A binder for this site on the stress-induced morphogen of Gammaproteobacteria faces a problem of mixed chemistry. Exposed valine, methionine and tyrosine side chains lie among histidines, an arginine and the backbone of a strand, so covering the nonpolar surface also risks cutting polar groups off from water. The structures and binding outcomes described here all come from computation, and none has been measured.

Target sequence: MTKQQRLIDSLTAAFSPSHLQVANESHMHNVPPGSESHFKVQMVSEKFSGKRPVQQHQMVYAALGSLMQEIHALALHTWAPEQWAGEQAAASPQCLGGSK

Starting minibinder, 71 residues: DERRERIKRKWYAIYDELKRTSKDEDLAEFFKTMIDTYGPSDFEAIKANFEELFKDEEARRILREMEEALR

This is the structural model for those sequences.
């Protein structure tokens, strides 16, 4: 099982996120091809409601446990659902409309 | 081994000073979490996580002090 899939599985189990994106960004660094050393996580979860960003990140680190030590870098972007709605309205133009 | 422990002791000393002097409780709390989670070989992970959450000069100074301790 890849580290990416282990991240997805652990975060899904712990946070039941309404949005989760896990990207392997290792290729953006000087590492061998196929490496799983650098990840970016974007996650929206109700469990983050009422928490400061540092608290949200600490919840993620606790949930991942020893998996954190198996990766070299983890860039976290976490939101409560109410924060996520505000972020999309403020940060993104209306270019996310779905094509179906 | 001994290098890892020496660096970690320096990092915890930075934390002790930060805890006493910083007005940003989140910065101190986050720094503690990073040095508890990662070792010296993972400094780039610590840096990436810091830069995501903290954009100010205090955070950049802390990262510089941590990097200097790697020597």
């Amino acid at each position: 099982m890849t580290k990416q899939q282990r991240l997805i599985d652990s975060l899904t189990a712990a946070f039941s996120p309404s949005h989760l994106q896990v990207a392997n960004e290792s290729h953006m660094h000087n590492v061998p091809p196929g490496s799983e050393s650098h990840f970016k996580v974007q996650m929206v979860s109700e469990k983050f409601s009422g928490k400061r960003p540092v608290q949200q990140h600490q919840m993620v680190y606790a949930a991942l446990g020893s998996l954190m030590q198996e990766i070299h870098a983890l860039a976290l972007h976490t939101w409560a659902p109410e924060q996520w709605a505000g972020e999309q309205a403020a940060a993104s133009p209306q270019c996310l409309g779905g094509s179906k | 081994d001994e290098r890892r422990e020496r660096i970690k002791r320096k990092w915890y000393a930075i934390y002790d000073e930060l805890k006493r002097t910083s007005k940003d409780e989140d910065l101190a709390e986050f720094f503690k979490t990073m040095i508890d989670t990662y070792g010296p070989s993972d400094f780039e992970a610590i840096k990436a996580n810091f830069e995501e959450l903290f954009k100010d000069e205090e955070a950049r100074r802390i990262l510089r002090e941590m990097e200097e301790a790697l020597r």

At the start, the binder's second helix lays Phe30, Met34, Thr37 and Tyr38 across the target's Val54, Tyr61 and Met68, while its third helix reaches the target's His57 and the strand from Ala73 to His77. Each mutant is made from the best design so far, called the parent sequence, and is compared with it.

E44D, in the third helix, leaves predicted binding about the same. The binder's Glu44 has no lasting contact with the target, so shortening it while keeping its charge plausibly costs little, although the mutant's placement is uncertain. The parent sequence stays.

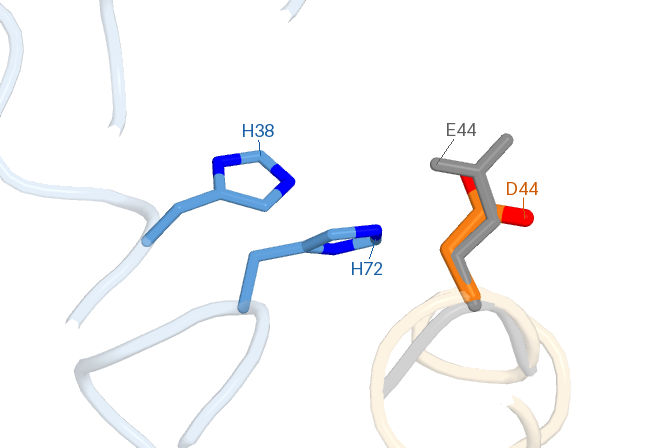
E44D near the target's His38 and His72, with the mutant overlaid on the earlier pose, the old side chain gray, the new one orange and target residues blue. Here and below, any dashes link polar atoms that lie close in one sampled model; the description keeps to bonds found in a majority of the models.

Together, D26G, E29L and Y38F in the second helix are predicted to weaken binding. In the parent sequence, Asp26 forms a salt bridge with target Arg52, the Glu29 backbone hydrogen-bonds to target Gln58, and Tyr38 rests against target Met68. Glycine cannot keep the salt bridge and may loosen the helix, but the mutant has no reliable pose and no change can be singled out. All are dropped.

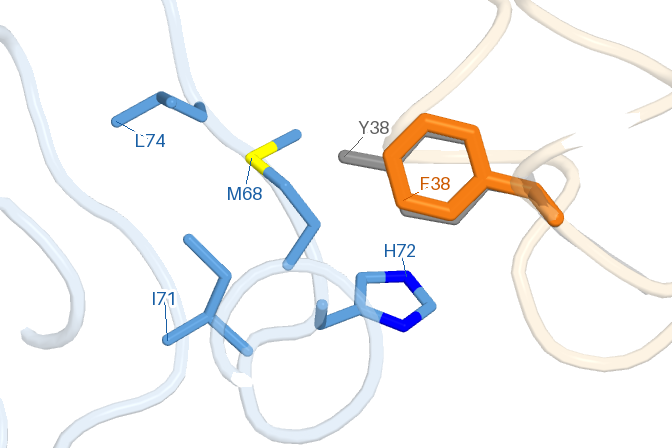
Y38F with the target's Met68, Ile71, His72 and Leu74, the mutant overlaid on the earlier pose.

The mutant carrying S41Y and E44S is about as good a predicted binder as the parent sequence. The binder's loop residue Ser41 only grazes target His72, and neither new side chain settles on the target. A hydrogen bond appears between binder Asn49 and target Tyr61 without evident benefit, and the changes are not kept.

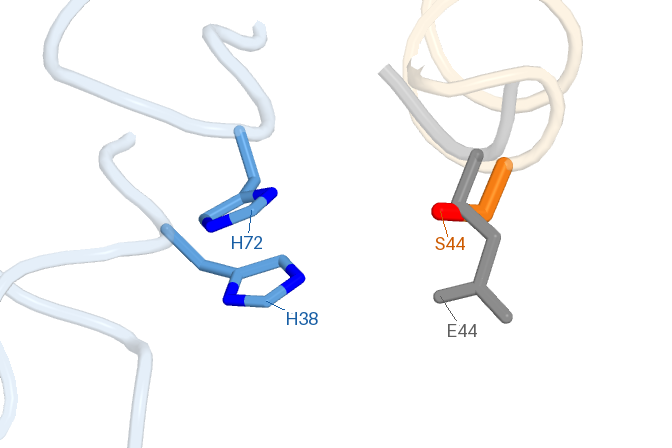
E44S with the target's His38 and His72.

E52D makes little difference to predicted binding. Glu52, on the binder's third helix, hydrogen-bonds to target His77. Aspartate offers the same charge with less reach, and the pose is too uncertain to show whether the bond survives. Glutamate stays.

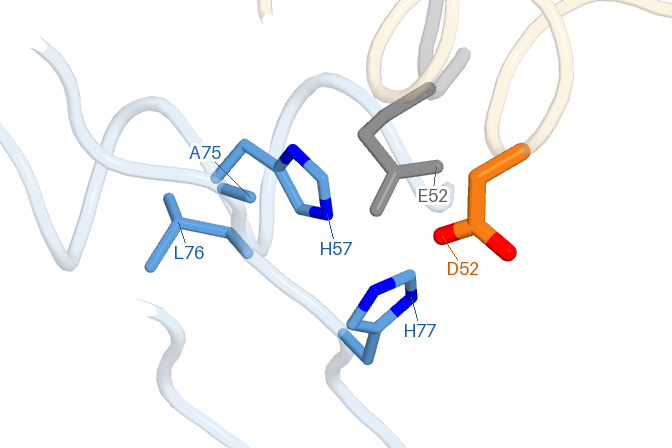
E52D with the target's His57, Ala75, Leu76 and His77.

With F30L, predicted binding is essentially unchanged. The binder's Phe30 lies against target Val54 and Tyr61. Leucine may supply enough nonpolar surface to stand in for the ring, though no dependable pose confirms this. Phenylalanine is retained.

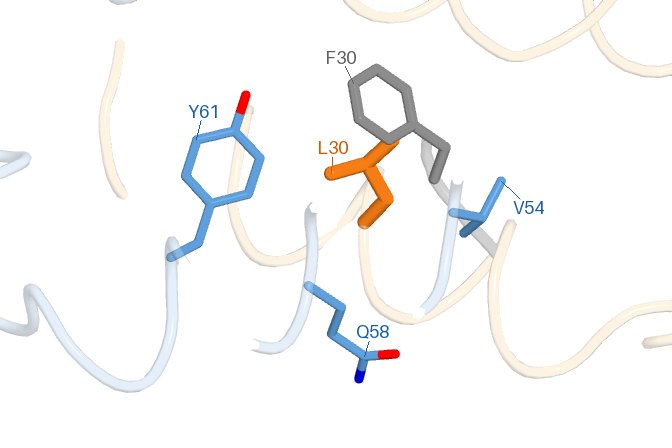
F30L with the target's Val54, Gln58 and Tyr61.

D42S, in the loop between the second and third helices, is predicted to strengthen binding. Where the binder's Asp42 only brushes target His72, Ser42 hydrogen-bonds to both the backbone and the side chain of that histidine. A small hydroxyl that can donate as well as accept probably fits here better than a carboxylate. This mutant becomes the parent sequence.

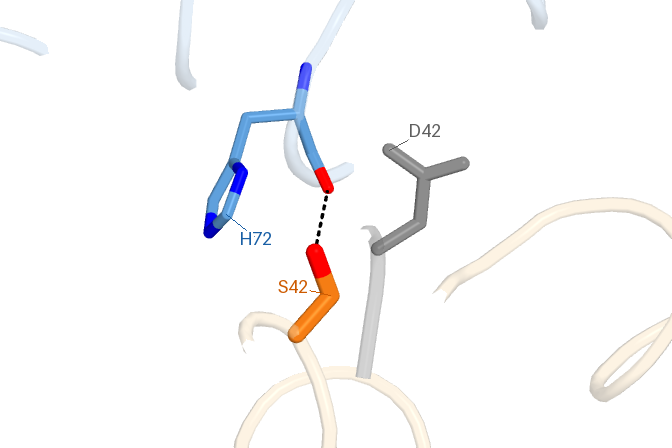
D42S with the target's His72.

Combining F30A, S41G and N49D gives a far poorer predicted binder. In the parent sequence, Phe30 covers target Val54, Ser41 skims target His72, and Asn49 hydrogen-bonds to the backbone of target Leu74. Alanine removes most of a nonpolar side chain, glycine may slacken the loop, and aspartate adds a charge. The mutant cannot be placed reliably, so these effects remain entangled, and it is discarded.

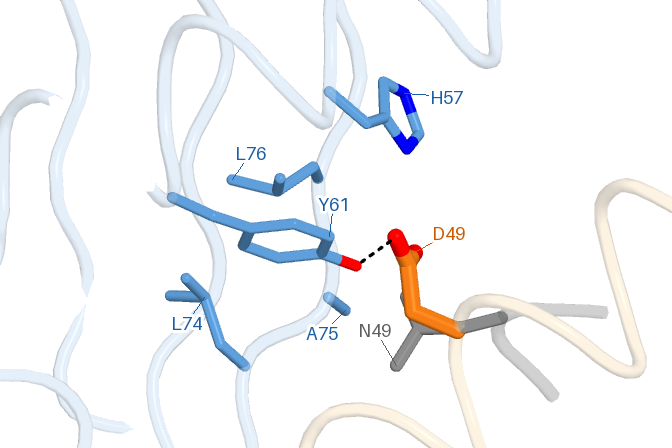
N49D with the target's His57, Tyr61 and Leu74 to Leu76.

K10A with N49E is predicted to weaken binding greatly. Lys10, in the binder's first helix, has no stable target contact, which casts suspicion on position 49. Glutamate is longer than asparagine and cannot donate a hydrogen bond to the target's Leu74 backbone. No trustworthy pose emerges, however, and an effect of K10A on the fold remains possible. Neither change is kept.

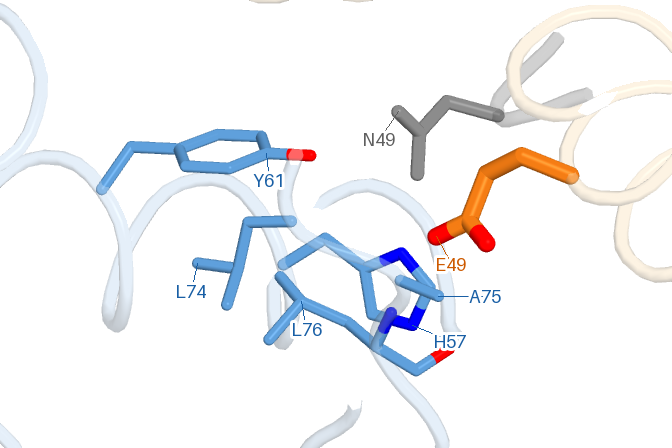
N49E with the target's His57, Tyr61 and Leu74 to Leu76.

The pair D26F and N49V yields a much poorer predicted binder. Both trade a polar group for a nonpolar one, ruling out the salt bridge to target Arg52 and the side-chain hydrogen bond to the backbone of target Leu74. Either loss could matter, and the mutant's binding geometry is unresolved. The parent sequence stands.

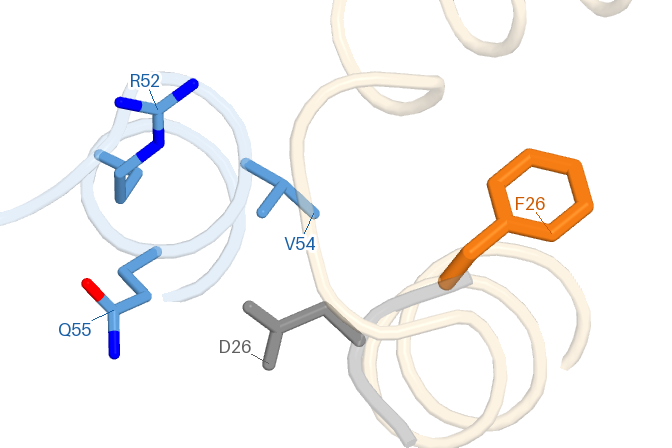
D26F with the target's Arg52, Val54 and Gln55.

A48E with N49D produces a better predicted binder. Binder position 49 gives up the target's Leu74 backbone and hydrogen-bonds to target His57 and Tyr61, both able to donate to a carboxylate. Elsewhere, the binder's loop engages target His72 more closely, while its Thr33 loses a hydrogen bond to target Gln58. Position 48 has no persistent contact before or after, so aspartate is the likelier contributor, though it is not tested alone. Its earlier poor showing may therefore reflect the accompanying F30A and S41G. Both A48E and N49D are carried forward.

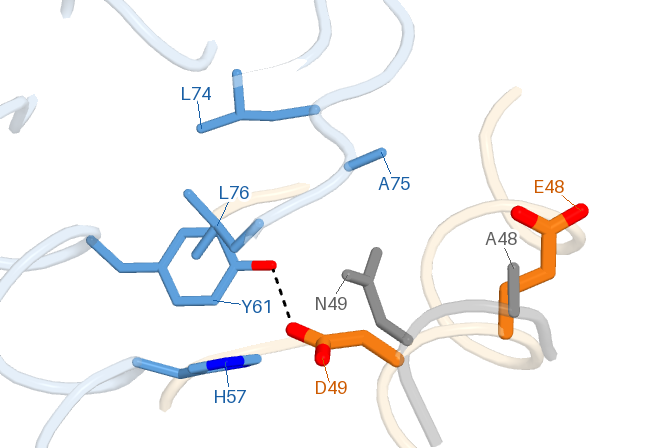
N49D and A48E with the target's His57, Tyr61 and Leu74 to Leu76.

Y38W and L53N together are predicted to weaken binding sharply. By now the binder's Tyr38 nestles among target Tyr61, Met68 and Ala73 and hydrogen-bonds to the target's Leu74 backbone. Tryptophan keeps only the Tyr61 and Met68 contacts. Binder Leu53 covers target Pro53, Val54 and His57, whereas asparagine scarcely reaches the proline. The whole binder shifts, plausibly because it loses both a polar anchor and nonpolar cover. The mutant is set aside.

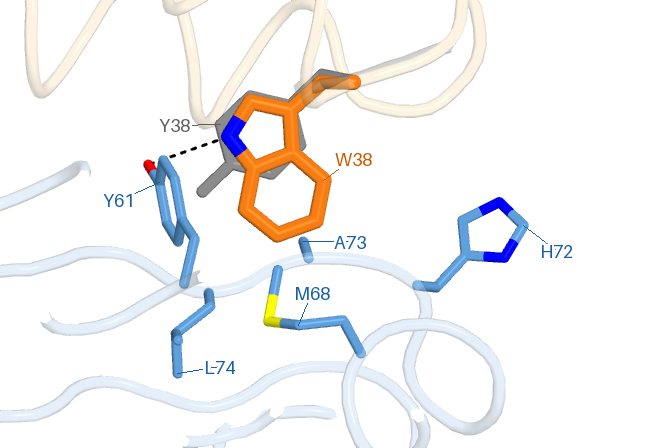
Y38W with the target's Tyr61, Met68 and His72 to Leu74, the old binder overlaid on the new pose.

A mutant with M34F, D49Q and L53W is a far poorer predicted binder. The parent sequence has Met34 against target Tyr61, Asp49 bonded to target His57 and Tyr61, and Leu53 on the adjoining nonpolar patch. Every replacement is bulkier, and glutamine also removes a charge. Crowding is a reasonable guess, but no credible pose is available to check it. None is adopted.

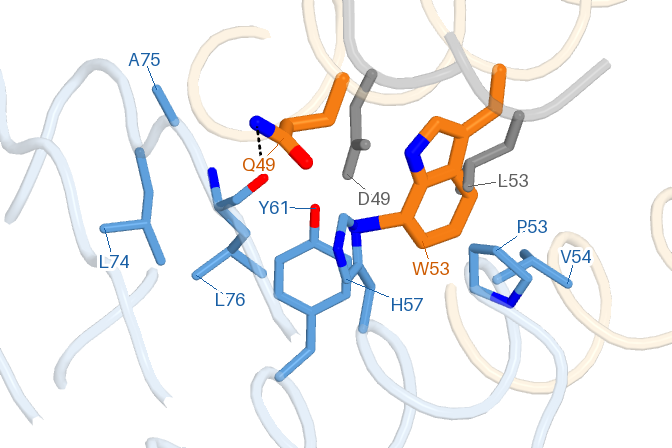
D49Q and L53W with target residues including Pro53, Val54, His57 and Tyr61.

K47R, in the third helix, is predicted to strengthen binding. Neither lysine nor arginine holds a contact with the target here, so the interface does not explain the gain. Arg47 joins the parent sequence.

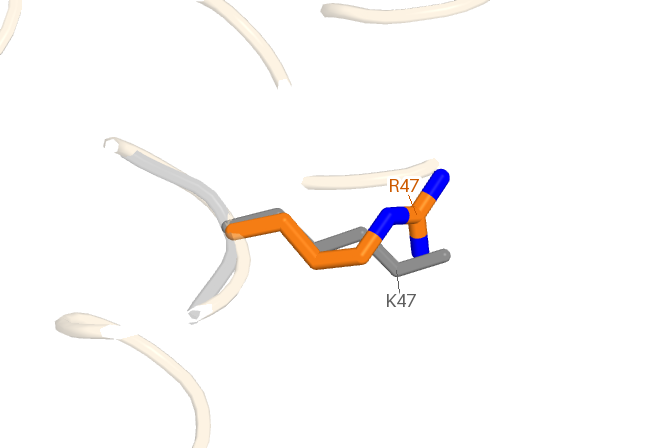
K47R, with no target residue near enough to be drawn.

D1S at the amino terminus and F31L in the second helix make a better predicted binder. Neither position engages the target consistently, before or after. An effect on the binder's own fold is conceivable, but the contacts offer no reason. Both changes are kept.

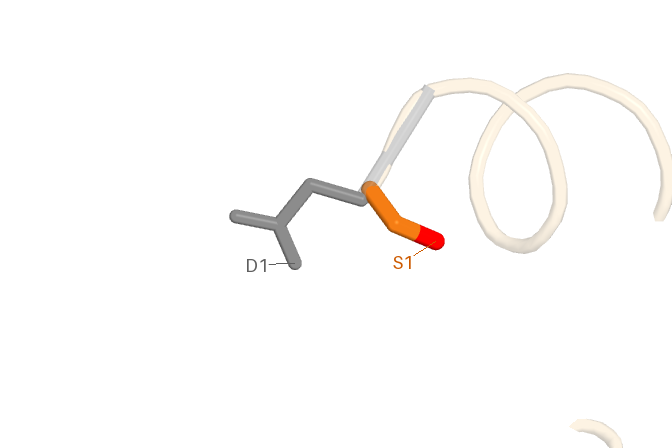
D1S, with no target residue near enough to be drawn.

M34L, T37V and A45G are jointly predicted to strengthen binding. The binder's Leu34 still meets target Tyr61, and its Val37 meets target Tyr61 and Met68 as threonine does, with a methyl replacing the hydroxyl, which should suit that nonpolar surface. Binder Ala45 sits against target Ala73, whereas glycine makes only glancing contact there and at His72. The extra room may help binder Glu44 form its new hydrogen bond to that histidine. Binder Phe30 also gains target His57, while binder Thr33 and Tyr38 leave target Tyr61. The credit cannot be divided, and all three changes enter the parent sequence.

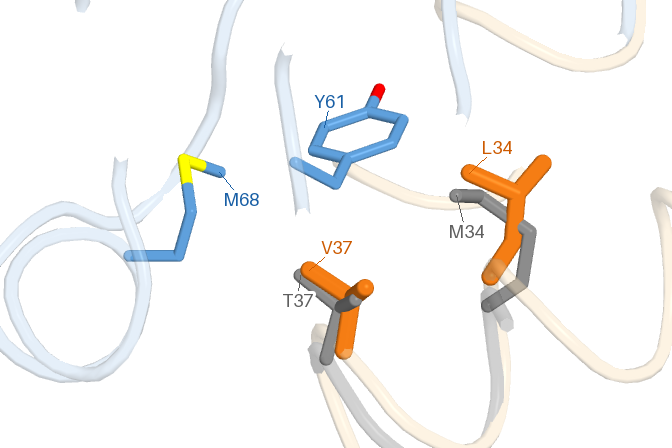
T37V and M34L with the target's Tyr61 and Met68.

With F30E and L53R, predicted binding becomes much weaker. The binder's Glu30 still touches target Val54 but loses His57, and its Arg53 hydrogen-bonds to target His57 but leaves Pro53 and Val54. Hydrogen bonds from binder Ser42 and Glu44 to the target's His72 side chain also vanish. Charged groups appear to be poor substitutes for nonpolar cover around the valine, and the parent sequence is retained.

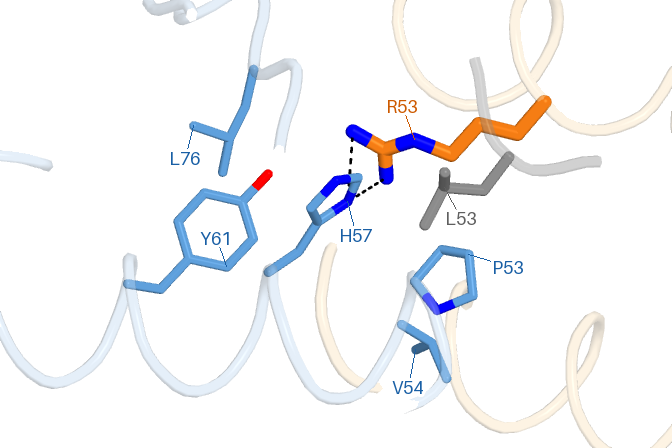
L53R with the target's Pro53, Val54, His57, Tyr61 and Leu76.

D26E plus Y38E gives a much poorer predicted binder. Binder Glu26 preserves the salt bridge to target Arg52. Binder Glu38, however, touches only target Gln69, abandoning the tyrosine's contacts with target Met68, His72, Ala73 and the Leu74 backbone. The bond from binder Glu52 to target His77 goes too. Losing the tyrosine looks like the larger cause, although it is not isolated. Both changes are dropped.

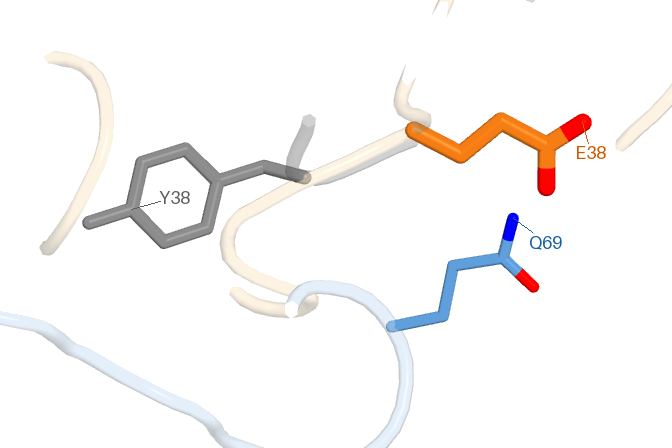
Y38E with the target's Gln69, the old binder overlaid on the new pose.

V37D and G45H are predicted to weaken binding severely. Aspartate puts a charge where binder Val37 covers target Tyr61 and Met68, and histidine adds a ring where binder Gly45 passes close to target His72 and Ala73. Charge burial and crowding are both plausible, though the mutant finds no well-defined pose. It is not kept.

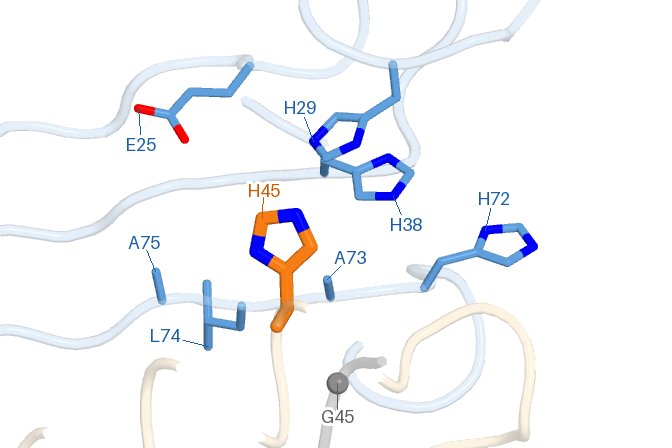
G45H with target residues including His29, His38, His72 and Ala73.

The best design overall carries D1S, F31L, M34L, T37V, D42S, A45G, K47R, A48E and N49D. It is a far better predicted binder than the starting design, and its interface is modelled with confidence.

Final sequence: SERRERIKRKWYAIYDELKRTSKDEDLAEFLKTLIDVYGPSSFEGIREDFEELFKDEEARRILREMEEALR

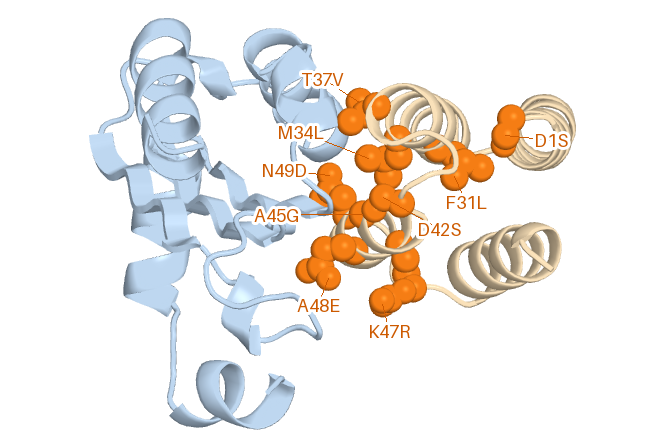
The whole final complex, with the target pale blue, the binder pale orange and side chains that differ from the start as orange spheres.

The predictions favor a binder that covers this target's helical surface with nonpolar side chains: Phe30, Leu53 and Phe54 around the target's Val54, and Leu34 and Val37 over its Tyr61 and Met68. Leucine seems tolerated at binder position 30. Tyrosine suits position 38, where it combines ring contacts with a hydrogen bond to the target's Leu74 backbone. Among polar groups, the predictions favor a short carboxylate at 49 for target His57 and Tyr61, serine at 42 for target His72, and an acid at 26 for target Arg52. The binder's Glu29 and Thr33 bond to target Gln58, and its Glu44 and Glu52 to target histidines, while position 45 stays small.

The changes to avoid, all inferred from mutants with several changes, are charge at binder positions 30, 37, 38 or 53, alanine at 30, asparagine at 53, loss of the acid at 26, longer or nonpolar side chains at 49, and bulkier rings at 34, 38, 45 or 53.